A binder for this site on SarZ, an HTH-type transcriptional regulator from an unclassified Alteromonas, faces a problem of mixed chemistry. The largely helical surface sets leucine, isoleucine and proline among amides and charged side chains. Covering the nonpolar groups is favorable, but any polar group stripped of water along the way needs a new partner.

Target sequence: MTLDEMLAYRVAMLSGNLSESLYSVYAPYDLTMPQWRIMATLGTLQNKESNKESKKDCIVSMTAKQLVKATRLDKVTVTRALQQMERHRLIDKRQDTSDGRAVNVSLSITGQNVYLKILPNVIRWQEEKLASITDSEYQIFLKVIDKLTS

Starting minibinder, 66 residues: DENERTIRKLRTELKIAQAELLLVNYQMKEAGISEKAKAANRKEAKRILKRMRELIKRTEEALAAQ

Modelled complex:
Amino acid sequence: MTLDEMLAYRVAMLSGNLSESLYSVYAPYDLTMPQWRIMATLGTLQNKESNKESKKDCIVSMTAKQLVKATRLDKVTVTRALQQMERHRLIDKRQDTSDGRAVNVSLSITGQNVYLKILPNVIRWQEEKLASITDSEYQIFLKVIDKLTS
Amino acid sequence: DENERTIRKLRTELKIAQAELLLVNYQMKEAGISEKAKAANRKEAKRILKRMRELIKRTEEALAAQ
Repeated sequence: MTLDEMLAYRVAMLSGNLSESLYSVYAPYDLTMPQWRIMATLGTLQNKESNKESKKDCIVSMTAKQLVKATRLDKVTVTRALQQMERHRLIDKRQDTSDGRAVNVSLSITGQNVYLKILPNVIRWQEEKLASITDSEYQIFLKVIDKLTS
Repeated sequence: DENERTIRKLRTELKIAQAELLLVNYQMKEAGISEKAKAANRKEAKRILKRMRELIKRTEEALAAQ
């Protein structure tokens, strides 16, 4: 069995190639990859909650522990990224009402604006990456990813 | 086929327009935004909505041609 036949190696190569390519999309906004993942996690979830009538004025927030899980980044990386994002006023921190020791993180007004400015270019980038792939191929690919991650 | 590529491109442009509309709507909610800035955002939102209607119409035409 060669490295090219090893599933974990092939997935790591694909992930690295996509992440490297995506960097050009958010780099003009002085974001690192961890900062972008945190911003996208919070921004995507905020957009979903704003579309629900019963929750459209709800501010989406997550603890650092939840962000570690959602972004698949280690704790030290998330903590450093959050400190940098706070310094640039991209996030707000507040005390968790149900756990007084937990700190909840949300995108600030500035952070949400930056996310929404980047989002159209992420969509363009993804369409370019999928240009040679049929809709059927993409749906099968997503099903396989779901099976391997569940 | 050329028609399928056209439909996919139109759907992508619609997603982009939706994301742009989210930005404009979010900016209209900013505290301290001037009435001049609100008016500019309303004009931009109308432009985006008109483009979205055009994209939807073109997509429907392309689907009907299949």

Every structure and outcome here comes from computation, with no affinity measured.

The binder engages through its first helix. At one end, its Arg8 forms a salt bridge with target Glu127 and hydrogen bonds to the backbone of target Leu130 and Ile133. In the middle, binder Ile16, Ala19 and Leu23 cover a stretch that includes target Leu116, Leu119, Pro120 and Ile123. Binder Tyr26 and Glu30 continue toward target Ile109 and Asn113. Each mutant is built from and compared with the reference, the best design so far, which is initially this one.

R8K+E20D+L23D, all in the first helix, underperforms severely in silico. No reliable pose emerges, so explanations are inferences. The substitutions disturb the binder's salt bridges to target Glu127 and Arg124, and put a carboxylate where leucine covers target Leu116.

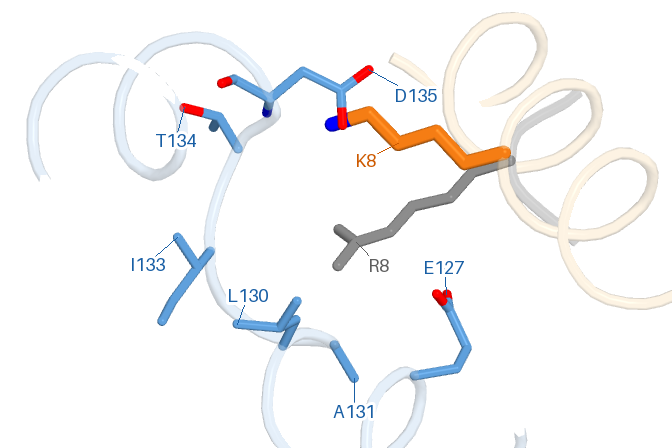
R8K is overlaid on the reference pose near target Glu127, Leu130 and Ile133, with the old side chain gray, the new one orange and target residues blue. The close-ups each come from a single predicted structure, whose polar contacts are dashed; a bond that most other predictions lack is treated as absent in the text.

R8K+E20D+L22S is predicted to impair binding. Binder Lys8 keeps the backbone hydrogen bonds but loses arginine's packing and its salt bridge with target Glu127. The shorter binder Asp20 no longer pairs with target Arg124. Binder Ser22 gains hydrogen bonds to target Asn47 and Asn51, apparently too little compensation.

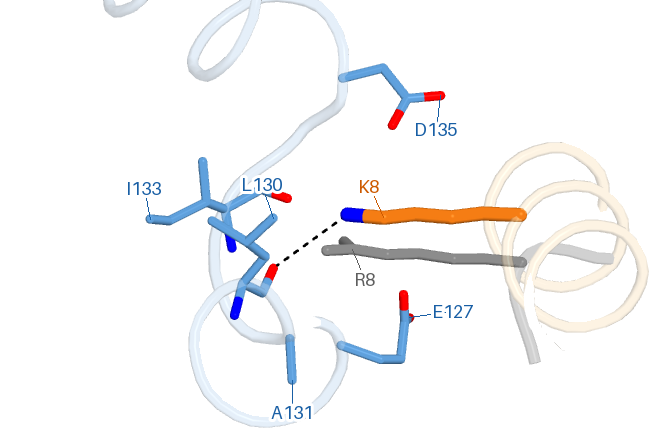
R8K appears beside target Glu127, Leu130 and Ile133.

With L23Q+Y26L+E30R, predicted affinity is lower. Binder Gln23 retains only Leu116 of leucine's target partners, while binder Leu26 gives up that same residue. In the loop after the helix, binder Arg30 loses glutamate's packing against target Ile109 and its hydrogen bond to target Asn113. Any of these losses could contribute.

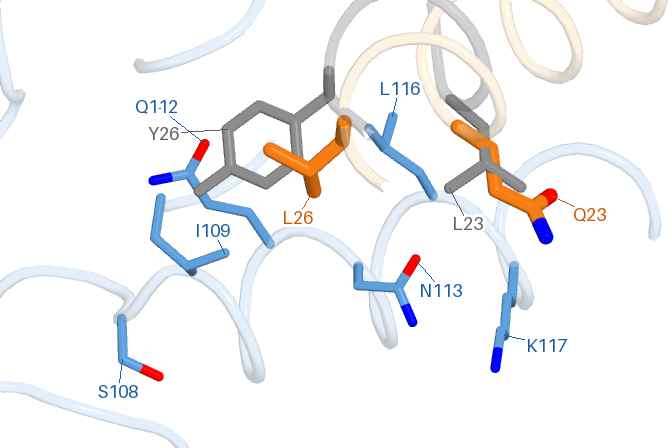
Y26L and L23Q are shown with target Ile109, Gln112, Asn113 and Leu116.

A19M, in the middle of the binding helix, is expected to hurt. Alanine fits against target Leu119 and Pro120, whereas methionine keeps only Leu119. Binder Ile16 picks up target Pro120, but binder Arg8 and Lys15 lose packing against target Glu127 and Ile123, respectively. The longer side chain probably shifts a closely seated helix.

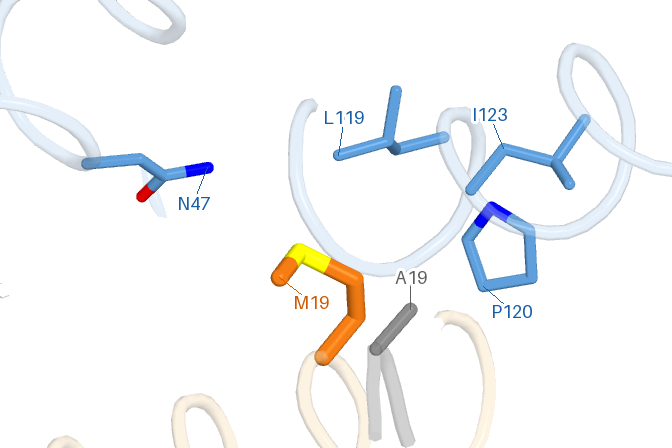
A19M is drawn with target Leu119, Pro120 and Ile123.

For K15M+E20L+Q27A, predicted affinity is far lower, and the binder cannot be placed with confidence. In the reference, binder Lys15 lies against target Ile123, binder Glu20 pairs with target Arg124, and binder Gln27 grazes target Asn113 and Lys117. All become nonpolar, which may suit this partly charged surface poorly, though their effects cannot be separated.

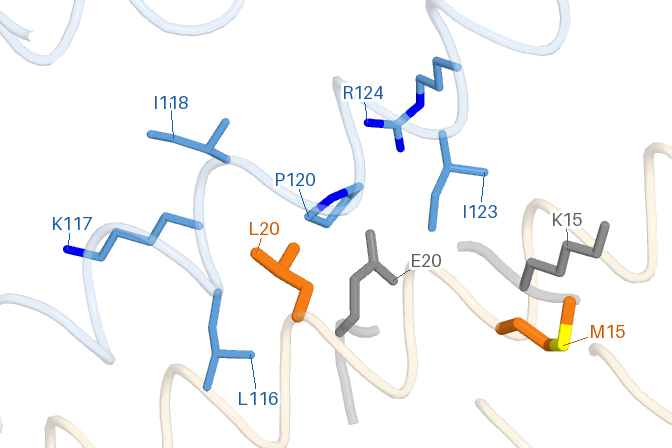
E20L and K15M are overlaid on the reference pose near target Pro120, Ile123 and Arg124.

R8M+L23I+Y26E is expected to hurt badly, and yields no dependable complex. Methionine cannot reproduce the salt bridge and hydrogen bonds of binder Arg8. Over target Leu116, isoleucine changes the branching of one side chain while glutamate replaces its aromatic neighbor with a charge. Each is a plausible cause.

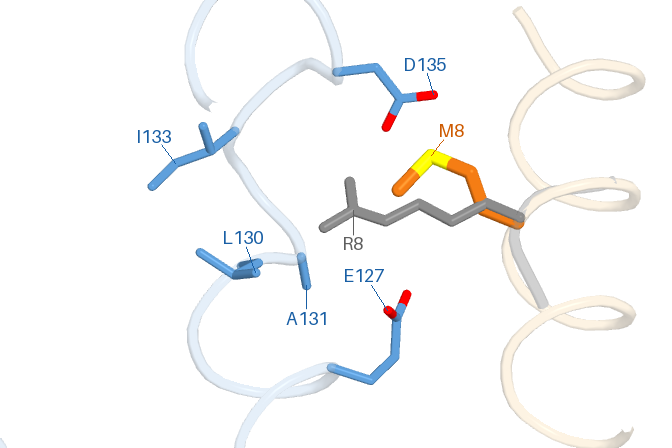
R8M is placed on the reference pose beside target Glu127, Leu130 and Ile133.

L22N+V24I+A45M underperforms in silico. Binder Asn22 still brushes target Leu116 but loses leucine's marginal contact with target Asn47. Binder positions 24, in the first helix, and 45, in the second, have no stable target contact before or after. The contacts explain little here.

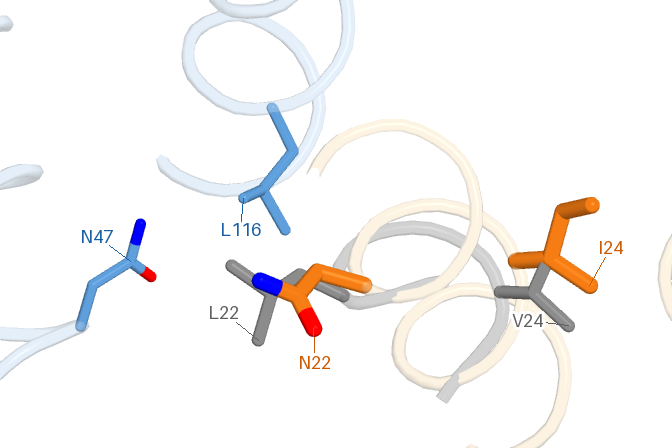
L22N and V24I appear with target Asn47 and Leu116.

R8Y is predicted to impair binding. Tyrosine only skims target Glu127 and Leu130, without the salt bridge or backbone hydrogen bonds, and binder Thr12 also loses its hydrogen bond to target Glu127. This single substitution suggests why arginine suits the spot: its guanidinium group can serve both a carboxylate and backbone carbonyls.

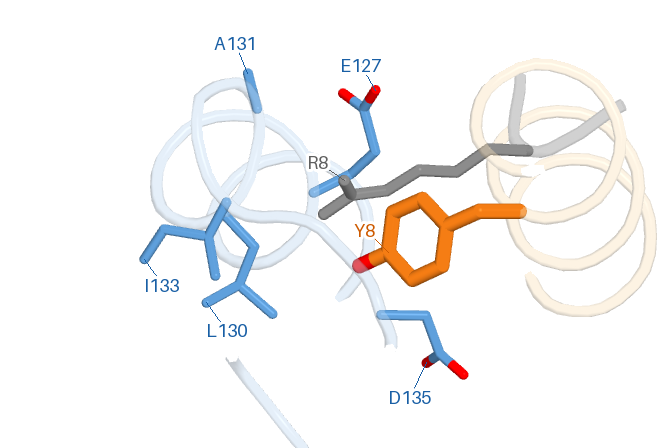
R8Y is shown near target Glu127, Leu130 and Ile133.

D1N leaves predicted affinity about the same and is not kept. Neither the acid nor the amide holds a target contact at the binder's amino terminus, so the charge there seems to matter little.

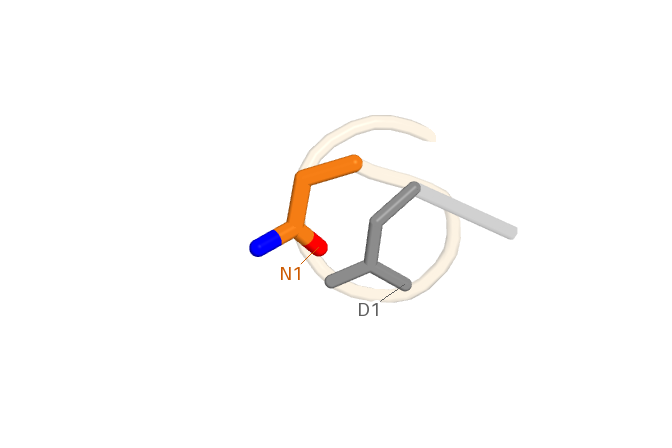
D1N is shown with no target residue close enough to draw.

Y26D, late in the first helix, lowers predicted affinity. Tyrosine spreads across target Ile109, Gln112, Asn113 and Leu116, of which aspartate reaches only Leu116. Binder Arg8 also loses packing against target Glu127. A short, strongly hydrated carboxylate is probably a poor replacement for a broad ring.

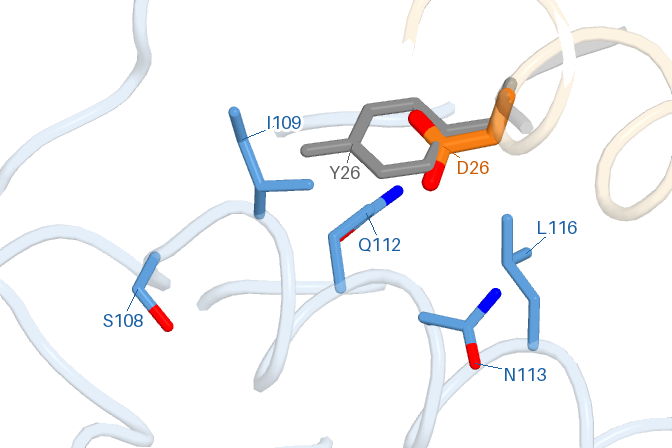
Y26D is drawn beside target Ile109, Gln112, Asn113 and Leu116.

I16F+Y26G+E30Y underperforms by a wide margin in silico, leaving no trustworthy pose. Glycine removes the ring of binder Tyr26 and tends to weaken helices. Phenylalanine may crowd target Ile123 and Arg124, where isoleucine rests, and tyrosine may not preserve glutamate's hydrogen bond to target Asn113.

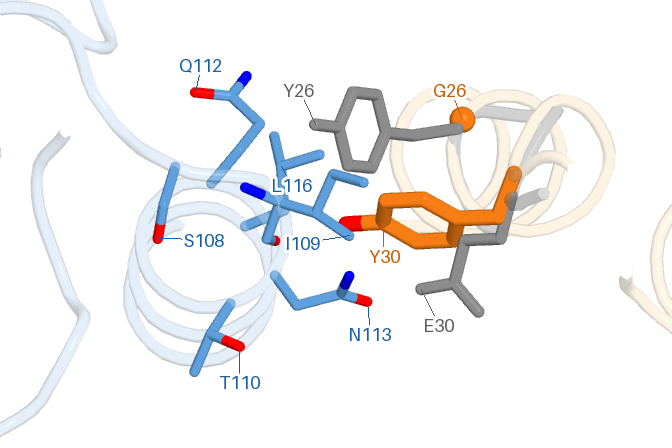
Y26G and E30Y are overlaid on the reference pose near target Ile109, Gln112 and Asn113.

R8Q+K15E+Q27S is predicted to impair binding greatly, and its placement is uncertain. The binder loses the positive charge facing target Glu127, reverses the charge beside target Ile123, and shortens a side chain near target Lys117. A more negative helix may be unwelcome near the target's acidic residues.

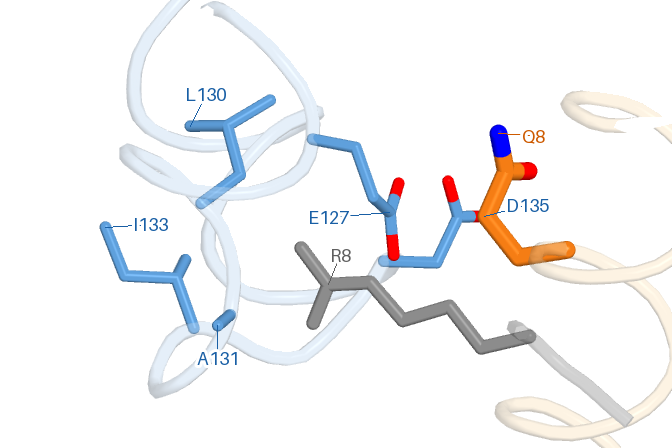
R8Q appears with target Glu127, Leu130 and Asp135.

L23F is expected to hurt. Phenylalanine meets the same target residues as leucine, Asn113, Leu116 and Lys117, yet distant binder Arg8 loses packing against target Glu127. The local contacts do not explain the result, although the larger ring might alter how the helix sits.

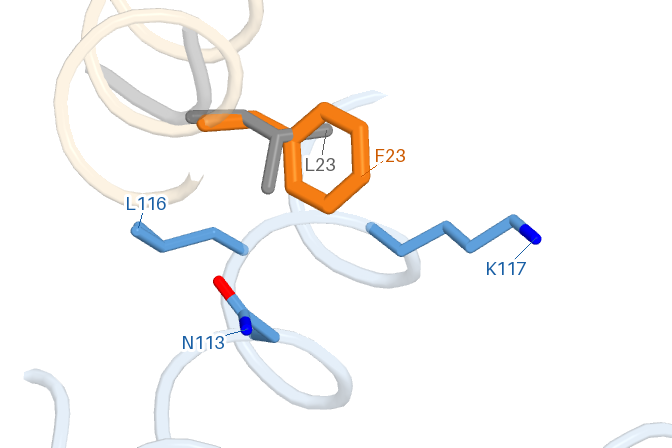
L23F is shown against target Asn113, Leu116 and Lys117.

With L23R, predicted affinity drops sharply and no convincing pose remains. In leucine's place, arginine would bring a positive charge onto target Leu116 and beside target Lys117. Desolvation and repulsion could explain why it fares worse than uncharged phenylalanine.

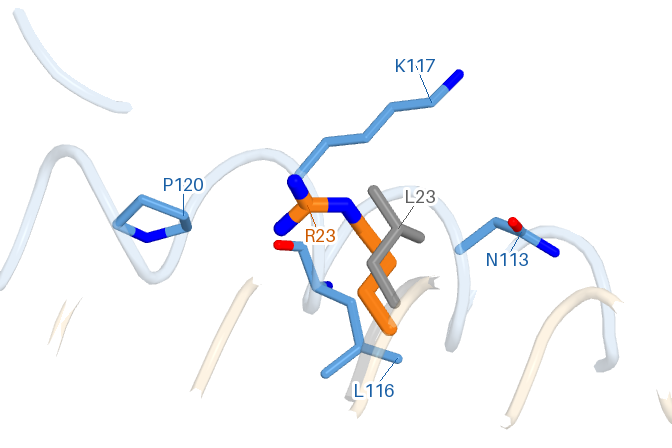
L23R is placed on the reference pose near target Asn113, Leu116 and Lys117.

Q27G underperforms in silico. Glutamine makes only glancing contact with target Asn113 and Lys117, and glycine has no lasting contact. Since so little interface is lost, the cost may come from loosening the first helix.

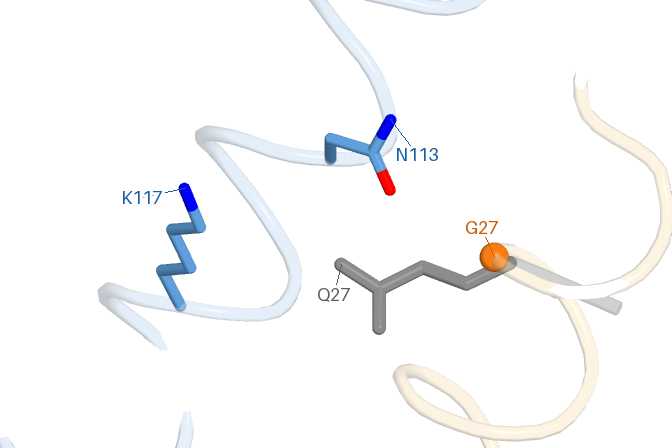
Q27G is drawn with target Asn113 and Lys117.

Y26W is expected to make little difference, and the reference keeps tyrosine. Tryptophan still covers target Ile109, Gln112 and Leu116, trading packing against target Asn113 for a hydrogen bond to the backbone of Ile109. Set beside Y26D, this suggests that a broad aromatic surface matters more than the particular ring.

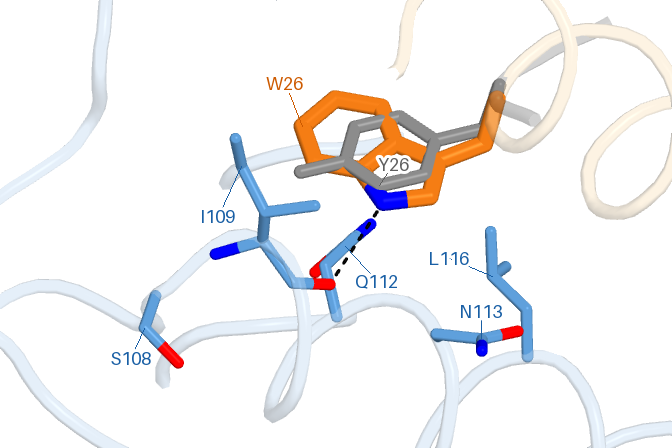
Y26W appears beside target Ile109, Gln112, Asn113 and Leu116.

Q18R, in the first helix, outperforms the reference in silico. Glutamine has no stable target partner, whereas arginine forms a salt bridge with target Glu49 and a hydrogen bond to the backbone of target Asn47. Its reach and charge seem to recruit another part of the surface. Binder Ile16 and Leu22 also gain packing against target Pro120 and Asn47, respectively, although binder Glu20 loses its salt bridge with target Arg124. This mutant becomes the reference.

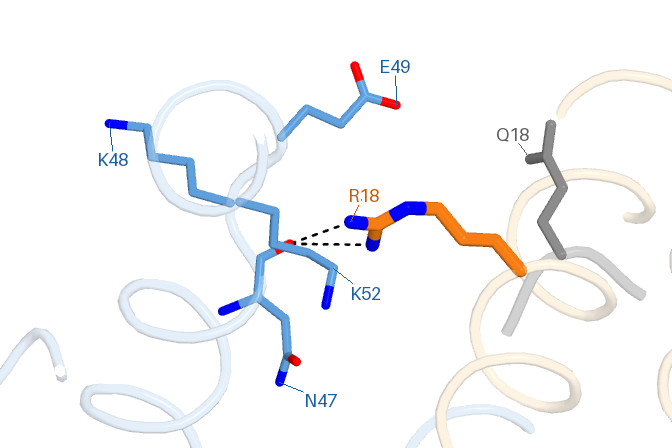
Q18R is shown with target Asn47, Lys48, Glu49 and Lys52.

E2A+E13R+N41H is predicted to improve binding and is carried forward along with Q18R. Binder positions 2 and 13 lie in the first helix and 41 in the second, and none holds a target contact before or after. Instead, binder Glu4 now lies against target Asp135 and hydrogen bonds to its backbone, despite their like charges. An indirect effect through helix positioning or a more positive net charge is possible, but no single substitution can take the credit.

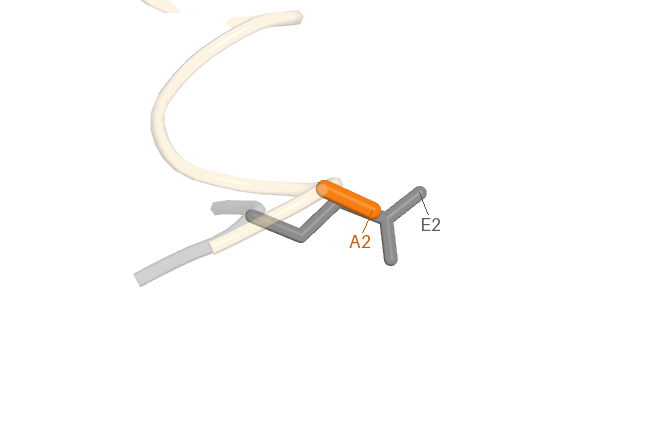
E2A is shown with no target residue near enough to include.

For D1N+N25L+A45M, predicted affinity is much lower. These positions, at the terminus and in the first and second helices, have no persistent target contact in either design. Nevertheless, binder Glu4 loses its hydrogen bond and packing with target Asp135, and binder Arg18 loses its salt bridge with target Glu49. D1N is neutral in the starting design, which casts suspicion on the other substitutions, but how they would act is unclear.

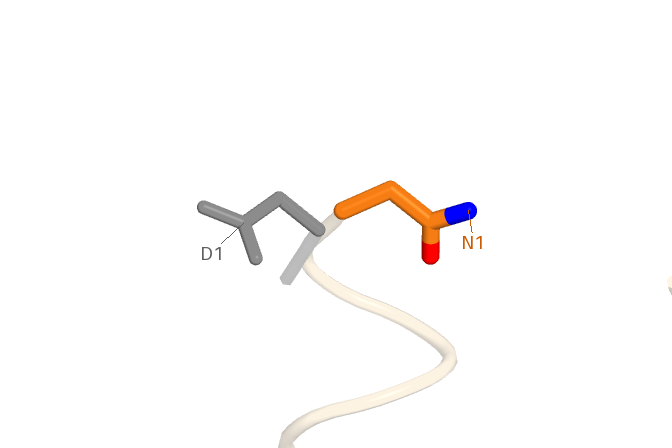
D1N appears without target residues, as none lies close enough.

The best design overall is the starting binder with E2A+E13R+Q18R+N41H. It far outperforms the start in silico, and its interface is predicted with confidence.

Final sequence: DANERTIRKLRTRLKIARAELLLVNYQMKEAGISEKAKAAHRKEAKRILKRMRELIKRTEEALAAQ

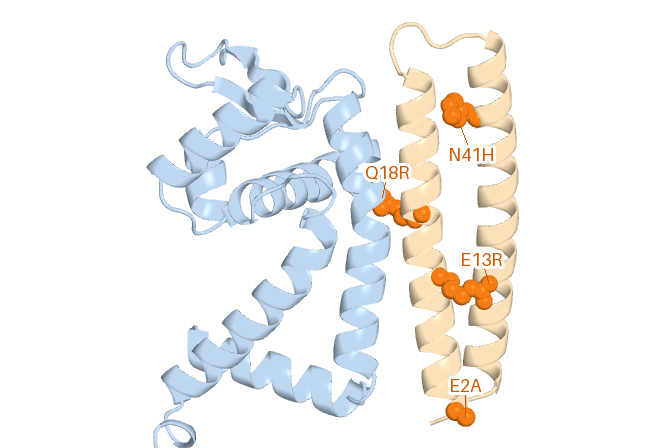
The whole final complex shows the target in pale blue and the binder in pale orange, with the side chains of E2A+E13R+Q18R+N41H as orange spheres.

For this target, the predictions favor a helix with a fitted nonpolar center and long, positive side chains that reach acidic partners. Binder Arg8 pairs with target Glu127 and Asp135, binder Arg18 pairs with target Glu49, and both also hydrogen bond to target backbone. Binder Glu4, Thr12 and Glu30 add hydrogen bonds, though none is tested alone.

In the center, the predictions favor small Ala19 and aliphatic Leu23 on the binder, with its Ile16 and Leu22 completing the packing. Binder position 26 suits a large aromatic, either tyrosine or tryptophan; in the final model, tyrosine covers target Gln112 and Leu116 and hydrogen bonds to target Asn47 and Gln112. The binder changes expected to hurt are replacing Arg8, enlarging Ala19, putting a charge or a ring at 23, putting a short acid at 26, and introducing glycine into the binding helix.